# Edits to a minibinder against a Panacea domain-containing protein

The target is a Panacea domain-containing protein from Bacillota, possibly a single domain of it.

Target sequence: MYKALDIARYILYIYTQMGLPITNLKLQKMLYFVQRESLRVNDEAMFKEVIEAWQFGPVVPEVYYRYAGYGGMKIEVFEDPKIYINSNDINLIDNVIERYKNQNPWLMVDETHSRGLAWDRACSNCQSFYHPIISLEEIKNYG

Starting binder sequence: MRLSEEEREELIFFLDELLLALDYFYEYLLDTGALKTPEERAEAERAYRAANRLVLAMRRYVASQ

A model of the two together, with the target as the first chain:
Amino acid sequence: MYKALDIARYILYIYTQMGLPITNLKLQKMLYFVQRESLRVNDEAMFKEVIEAWQFGPVVPEVYYRYAGYGGMKIEVFEDPKIYINSNDINLIDNVIERYKNQNPWLMVDETHSRGLAWDRACSNCQSFYHPIISLEEIKNYG
Amino acid sequence: MRLSEEEREELIFFLDELLLALDYFYEYLLDTGALKTPEERAEAERAYRAANRLVLAMRRYVASQ
Repeated sequence: MYKALDIARYILYIYTQMGLPITNLKLQKMLYFVQRESLRVNDEAMFKEVIEAWQFGPVVPEVYYRYAGYGGMKIEVFEDPKIYINSNDINLIDNVIERYKNQNPWLMVDETHSRGLAWDRACSNCQSFYHPIISLEEIKNYG
Repeated sequence: MRLSEEEREELIFFLDELLLALDYFYEYLLDTGALKTPEERAEAERAYRAANRLVLAMRRYVASQ
């Protein structure tokens, strides 16, 4: 199992090499799909960090904050991140990269329905404000 | 006035949602072609960068409280 930030750097690097650099928003969707594919194909998580349901999509918070300064700008990683990922997992990630390379990030994710609900709880209750965790089971089965 | 750890976490929650909303809106404007001229795109980018920097600065301030 890898660090989510290492998987993110690999994805950014490959998309940069393809001449199709992506935004932070699309990066979050890609992390979601890589995790889902790993759970469906290998019954194992690719990374251990949780995916949270934010209002506008799934987010891996540590990765989101790392690239938050880019905002909606394309993120380019030209240098090989020198991250070890075994060949089976590389093939899995590369297949996901190829599958979604030309897709609109808004159409890539079957989102959990909890985003609106989380906003409702935050506004109407005001006692606890948190982003729900999307469980591995939900990620595997939804979509 | 009491800024508790709970209140700090709540403010961080709202700032995080605002960050993502700004990203979403900016990308939406680019994707739909609403920004037709280079001047419109440059102005939108400037406004977006300023907003993004402000929210991130706010978040850092709140987190340090």

All structures and outcomes here are computed rather than measured, so each statement about binding is a prediction drawn from a modelled interface.

Step 1. The binder edit p.Arg49Gln is predicted to be harmless. Arg49, in the binder's second helix, rests against target Met73, whereas glutamine only grazes target Tyr70 and Met73. Elsewhere, binder Tyr24 gains contact with target Val109, and binder Asn52 loses its hydrogen bond to the target Ala68 backbone. With no net gain, the starting design remains the baseline, the best design so far and the one on which the next edit is made.

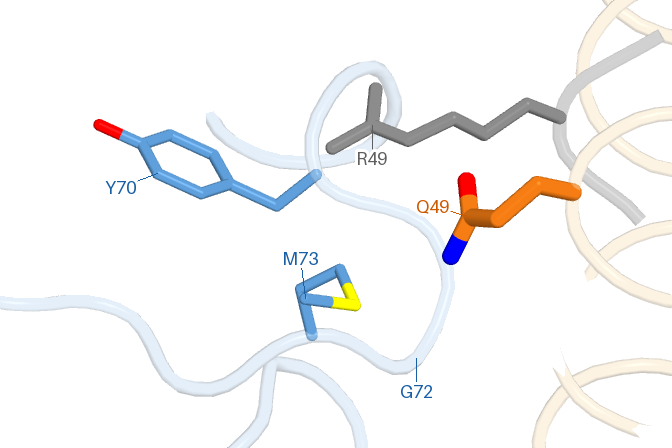
Close-up of p.Arg49Gln, with the old side chain in gray, the new one in orange, and target Tyr70, Gly72 and Met73 in blue. Throughout, dashed lines are the polar contacts of just the one model drawn; the text follows the consensus of the predictions, so the two can differ.

Step 2. With p.Tyr28Phe, in the first helix, the modelled interface is essentially unchanged. Either ring lies against target Trp106, which suggests that the tyrosine hydroxyl contributes little. The edit is not kept.

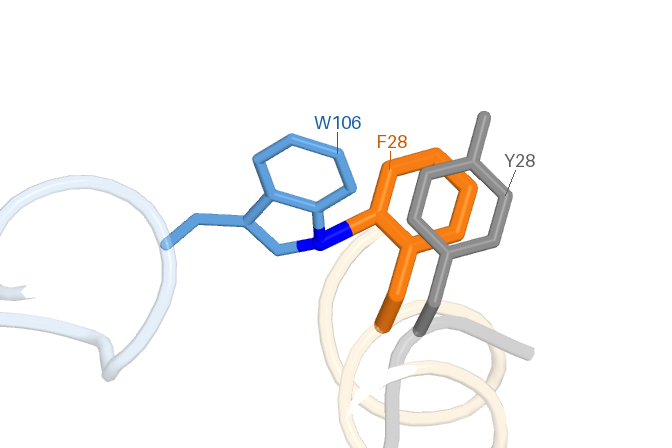
The edit p.Tyr28Phe beside target Trp106.

Step 3. The first-helix pair p.Glu10Val and p.Leu19Gln is neither favored nor disfavored by the calculation. Valine preserves the contact with target Phe129. Gln19 only brushes target Tyr64, where leucine offers both packing and a backbone hydrogen bond. Binder Glu27 shifts from target Leu25 to Pro105, while binder Tyr26 and Glu45 lose contact with target Gly72 and Met73, respectively. These losses appear tolerable, and the baseline stands.

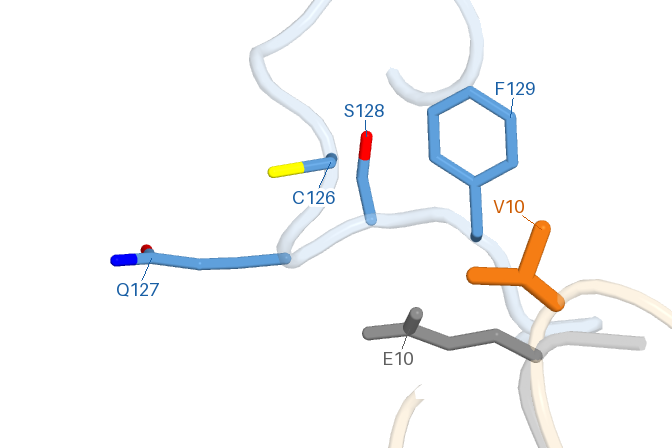
The edit p.Glu10Val with target Cys126, Gln127, Ser128 and Phe129.

Step 4. Together, p.Asp31Glu and p.Arg49Ile are predicted to be harmless. In the first helix, the longer Glu31 still touches target Asn104 and Trp106 but lacks the hydrogen bond that aspartate makes to Asn104. Isoleucine takes over the contact with target Met73, again suggesting that position 49 needs no positive charge. Neither edit is carried forward.

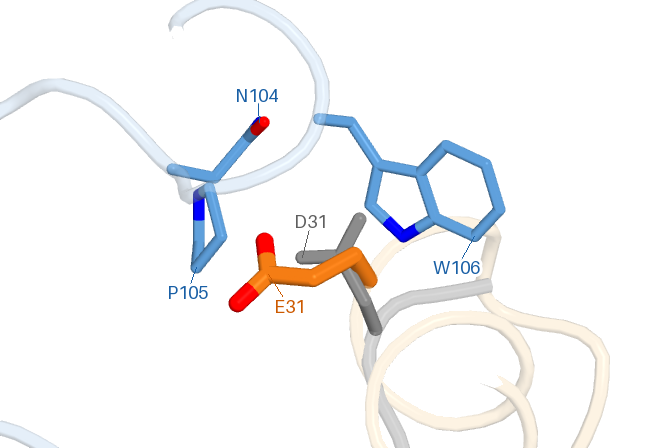
The edit p.Asp31Glu with target Asn104, Pro105 and Trp106.

Step 5. The edit p.Asn52Trp is predicted to destabilize the complex. From the second helix, Asn52 forms a hydrogen bond to the backbone of target Ala68. The tryptophan variant cannot be placed reliably, but a bulky indole plausibly fits poorly where a small amide approaches the target's main chain. Asparagine stays.

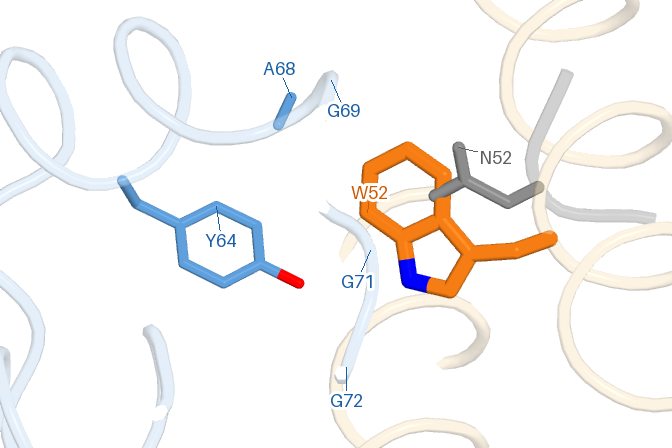
The edit p.Asn52Trp near target Tyr64, Ala68 and Gly69.

Step 6. The calculation is indifferent to p.Ala21Arg. This first-helix position exchanges a small nonpolar contact with target Phe56 for a hydrogen bond to target Gln55, and binder Glu27 moves from target Leu25 to Pro105. A long polar side chain seems to fit without adding benefit, so the baseline keeps alanine.

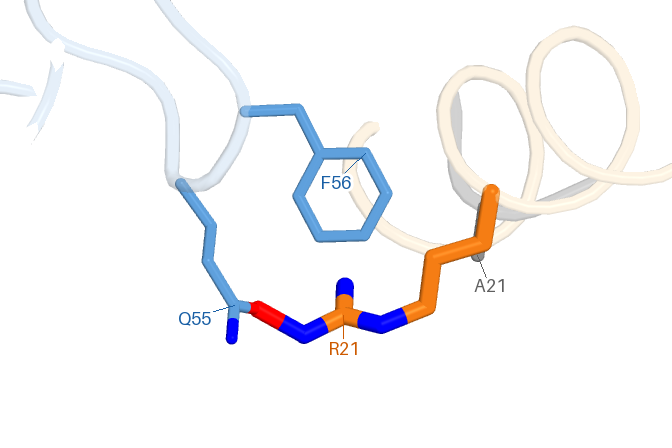
The edit p.Ala21Arg beside target Gln55 and Phe56.

Step 7. With p.Phe13Asp and p.Ala21Val, the modelled interface deteriorates. In the baseline, first-helix Phe13 lies against the target loop residues Phe129, Tyr130 and His131, and binder Ala21 touches target Phe56. The new contacts are uncertain. Replacing a ring with a short acid probably sacrifices aromatic packing, although the branched valine could also be responsible. Both edits are dropped.

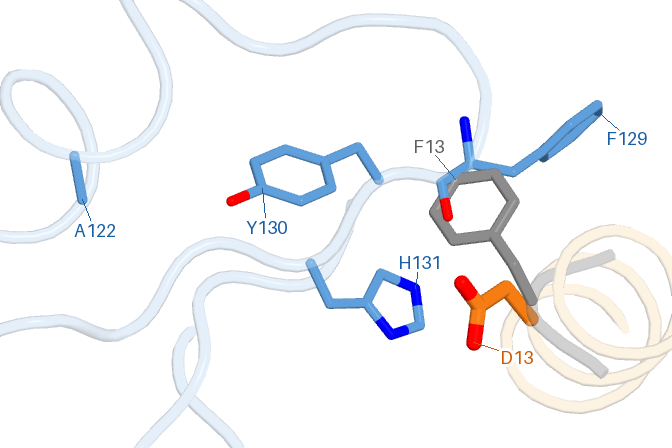
The edit p.Phe13Asp with target Ala122, Phe129, Tyr130 and His131.

Step 8. The combination of p.Glu6Ser and p.Phe13Lys is predicted to be harmful. Glu6, early in the first helix, has only marginal contact with target Gln127, so removing the Phe13 ring from the target's aromatic loop is the likelier cause. That remains an inference, since the edits come together and the variant has no dependable modelled arrangement. The baseline is unchanged.

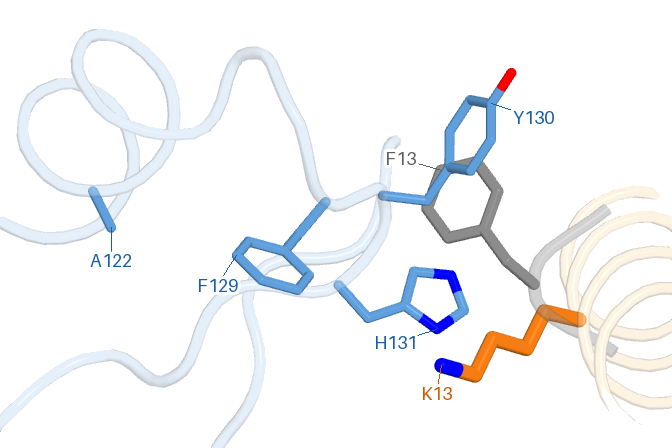
The edit p.Phe13Lys with target Ala122, Phe129, Tyr130 and His131.

Step 9. The combination of p.Phe13Tyr and p.Asp31Glu is predicted to be helpful. Tyrosine preserves the ring contacts with target Phe129, Tyr130 and His131. Glu31 touches target Asn104 and Trp106 without aspartate's hydrogen bond, and binder Tyr24 gains contact with target Val109. The neutral result with Glu31 in step 4 points toward tyrosine, but neither edit is tested alone. Both enter the baseline.

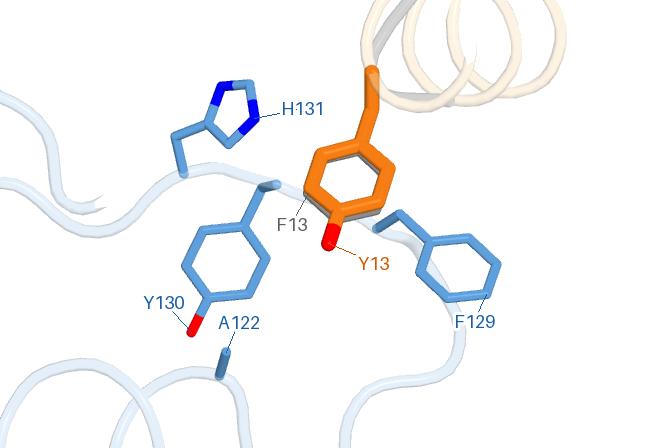
The edit p.Phe13Tyr with target Ala122, Phe129, Tyr130 and His131.

Step 10. With p.Phe25His and p.Tyr28Lys, both in the first helix, the modelled interface improves greatly. Phe25 has no steady target contact, while histidine lightly touches target Phe56. Lys28 stays against target Trp106, where a cation beside the indole ring could be favorable. Binder Glu17 and Thr32 gain contact with target His131 and Trp106, respectively. Binder Asp23 gains a hydrogen bond to the target Gly72 backbone, as binder Tyr48 loses its own and leaves target Gly71 and Gly72. The benefit may come from this wider rearrangement and cannot be assigned to one edit. Both are carried forward.

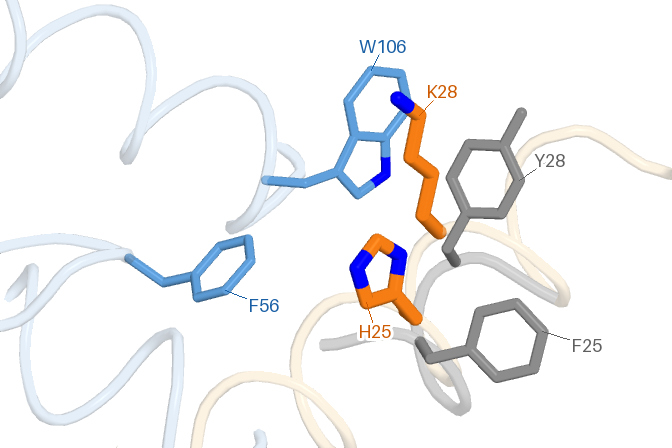
The edits p.Tyr28Lys and p.Phe25His with target Phe56 and Trp106.

Step 11. The edit p.Arg59Leu is disfavored by the calculation. Arg59, in the second helix, both lies against target Tyr65 and hydrogen-bonds to it, whereas leucine can supply only the packing. Binder Asp16 gains contact with target His131, and binder Leu20 loses target Leu25. The missing hydrogen bond is a plausible cause, and arginine is retained.

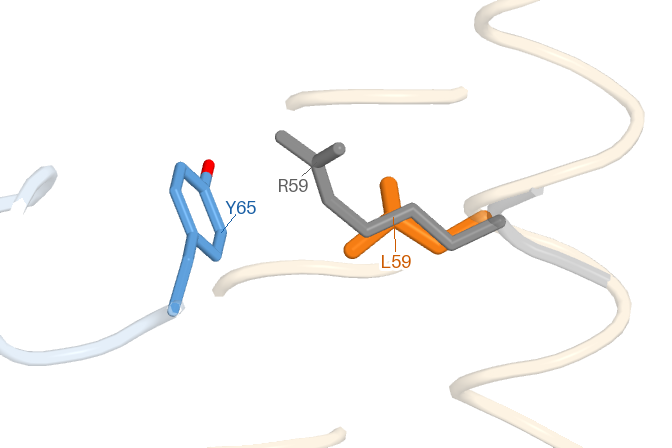
The edit p.Arg59Leu beside target Tyr65.

Step 12. The edit p.Tyr13Leu is predicted to destabilize the complex strongly. Leucine still reaches target Phe129 and His131 but no longer Tyr130. Binder Tyr48 regains its hydrogen bond to the target Gly72 backbone and touches target Gly72 and Met73, without offsetting the loss. This single edit suggests that position 13 needs a broad aromatic ring, and that hydrophobicity alone is insufficient. Tyrosine stays.

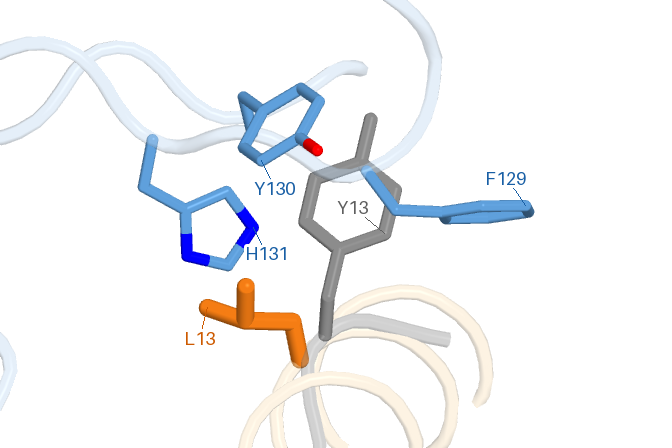
The edit p.Tyr13Leu with target Phe129, Tyr130 and His131.

Step 13. The edit p.Leu20Gln is predicted to be harmless. Leu20, midway along the first helix, sits among target Leu25, Trp54, Phe56 and Tyr64. Glutamine keeps the aromatic contacts and adds a hydrogen bond to the Phe56 backbone. This may compensate for losing Leu25 and the backbone hydrogen bonds from binder positions 19 and 20 to target Tyr64. Binder Glu17 also leaves target Trp54, while binder Asp23 settles against target Gly72. The baseline keeps leucine.

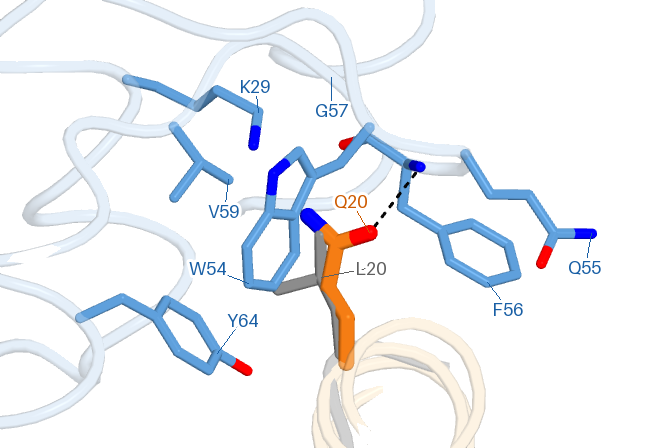
The edit p.Leu20Gln among target residues including Trp54, Gln55, Phe56 and Tyr64.

Step 14. The pair p.Glu10Asp and p.Leu56Gln is heavily disfavored by the calculation. In the baseline, Glu10 leans on target Phe129, and second-helix Leu56 on target Ala68. Shortening the former or making the latter polar could weaken this packing, but the variant's placement is too uncertain to tell which matters. Neither edit is kept.

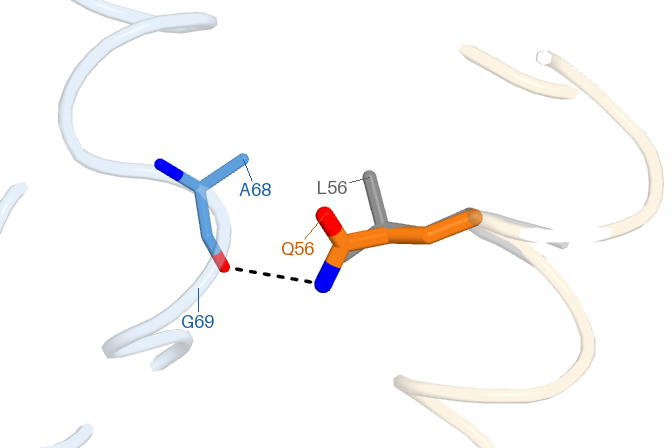
The edit p.Leu56Gln beside target Ala68 and Gly69.

Step 15. With p.Leu19Val and p.Lys28Ile, the modelled interface deteriorates sharply. Val19 still touches target Tyr64 but loses the backbone hydrogen bond, Ile28 remains against target Trp106, and binder Asp23 gains packing with target Gly72. The contacts explain little, since the same hydrogen bond disappears harmlessly in steps 3 and 13. Loss of lysine's charge, or the lower helix propensity of beta-branched residues, may contribute. The baseline stands.

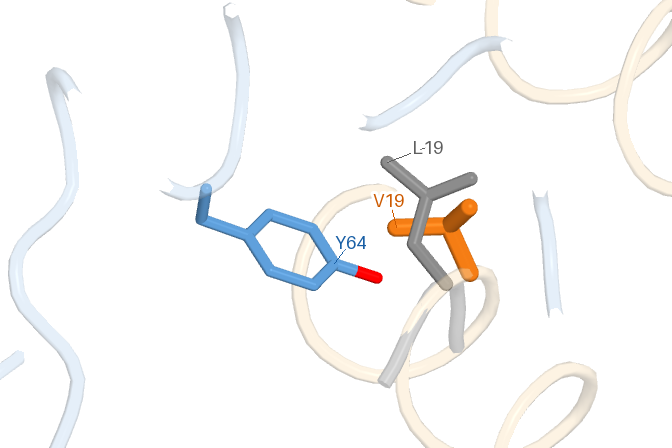
The edit p.Leu19Val beside target Tyr64.

Step 16. The edit p.Glu27Lys is predicted to be very harmful. Glu27, in the first helix, hydrogen-bonds to target Thr23 and lies against both Thr23 and Pro105. No trustworthy geometry emerges for lysine. Reversing the charge probably disrupts that bond and may introduce repulsion from nearby target Lys74. Glutamate is retained.

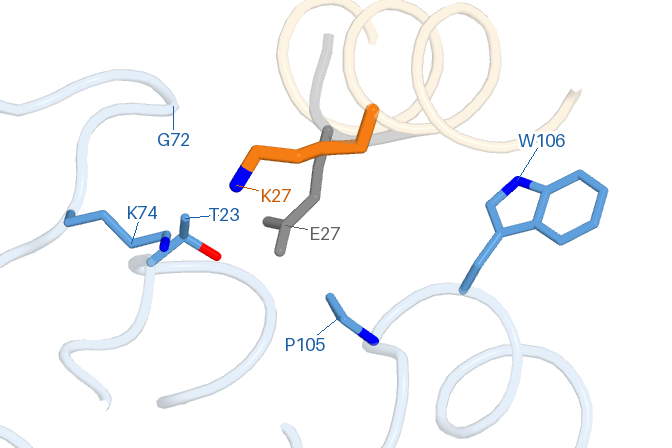
The edit p.Glu27Lys with target Thr23, Gly72, Lys74, Pro105 and Trp106.

Step 17. The edit p.Leu30Arg is predicted to stabilize the complex. Leu30, late in the first helix, makes no persistent contact with the target, whereas arginine hydrogen-bonds to the backbone of target Gly72. Its length and hydrogen-donating tip appear to suit a loop whose main chain is accessible. The edit joins the baseline.

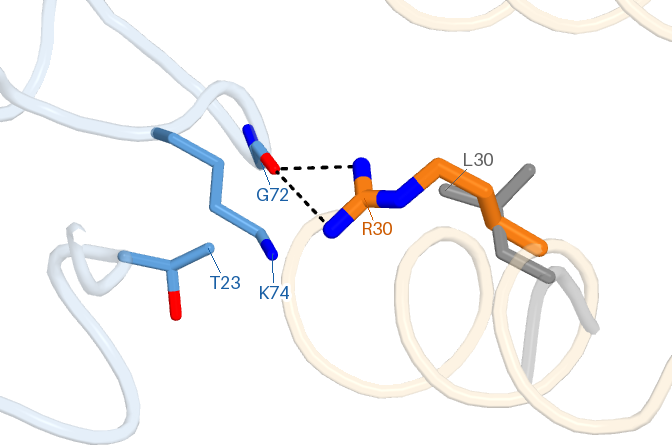
The edit p.Leu30Arg with target Thr23, Gly72 and Lys74.

Step 18. Together, p.Asp16Val and p.Asp23Asn are predicted to destabilize the complex severely. Both remove acids from the first helix. Asp16 touches target Trp54 and Tyr65 and hydrogen-bonds to the latter, while Asp23 touches target Gly71 and hydrogen-bonds to target Tyr64 and the Gly72 backbone. Valine's side chain cannot form such bonds, and asparagine replaces an acceptor with a donor. Either change could be responsible, as the new contacts cannot be modelled reliably. Both aspartates stay.

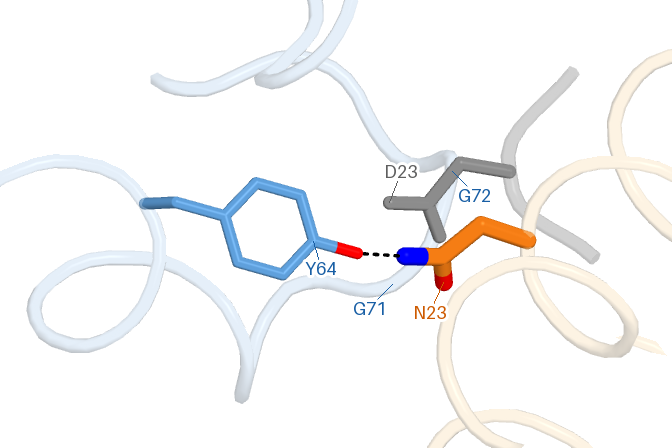
The edit p.Asp23Asn with target Tyr64, Gly71 and Gly72.

Step 19. With p.Leu20Asp, the modelled interface neither improves nor deteriorates. Aspartate keeps contact with target Trp54 and Phe56, gives up Leu25 and Tyr64, and hydrogen-bonds to the target backbone at Gln55 and Phe56. Meanwhile binder Glu17 loses its contacts with target Trp54 and Gln55, including the bond to the Gln55 backbone. One acid seems partly to replace the other, and the edit is not adopted.

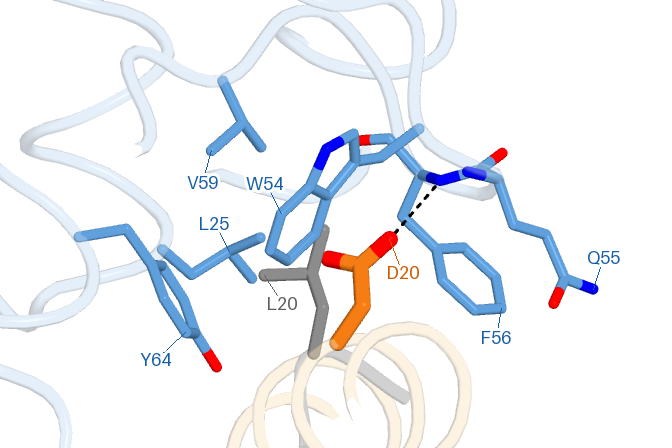
The edit p.Leu20Asp among target Leu25, Trp54, Gln55, Phe56, Val59 and Tyr64.

The best design overall is the baseline set in step 17, carrying p.Phe13Tyr, p.Phe25His, p.Tyr28Lys, p.Leu30Arg and p.Asp31Glu. The calculation strongly favors it over the starting design, and its interface is predicted with confidence.

Final binder sequence: MRLSEEEREELIYFLDELLLALDYHYEKLRETGALKTPEERAEAERAYRAANRLVLAMRRYVASQ

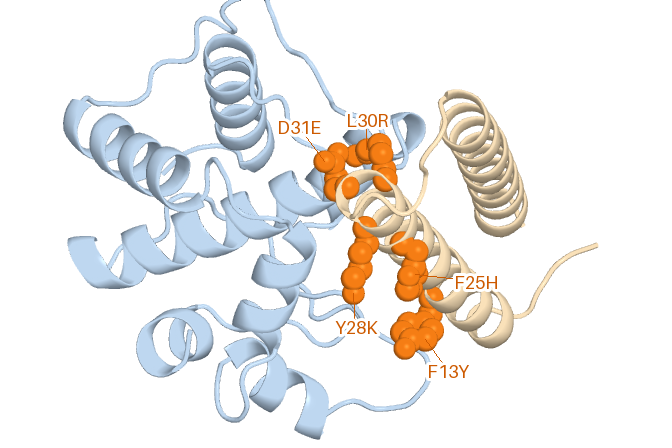
The whole final complex, with the target in pale blue, the binder in pale orange, and side chains that differ from the start as orange spheres.

Against this target, the predictions favor a binder whose first helix carries most of the interface. Position 13 calls for an aromatic ring, tyrosine in the best design, against target Phe129, Tyr130 and His131. Acidic hydrogen-bonding side chains are favored along the same helix: Glu27 toward target Thr23, and Asp16 and Asp23, tested only together, toward target Tyr65 and Tyr64. Binder Glu17 and Tyr24 also make broad contacts, though neither is tested.

Toward the end of that helix, the predictions favor Arg30 reaching the target Gly72 backbone, and the pairing of His25 with Lys28, the latter against target Trp106. Binder Glu31 forms a salt bridge with target Lys74 in the final model. The second helix adds hydrogen bonds worth preserving, from the compact Asn52 to the target Ala68 backbone and from Arg59 to target Tyr65. Binder position 49 is permissive, position 21 accepts arginine, and position 20 accepts leucine or polar residues that bond to the target backbone.

The single changes to avoid, according to the calculation, are leucine at 13 or 59, lysine at 27 and tryptophan at 52. Charged residues at 13, Val19 with Ile28, Asp10 with Gln56, and Val16 with Asn23 are also disfavored, although that evidence comes only from paired edits.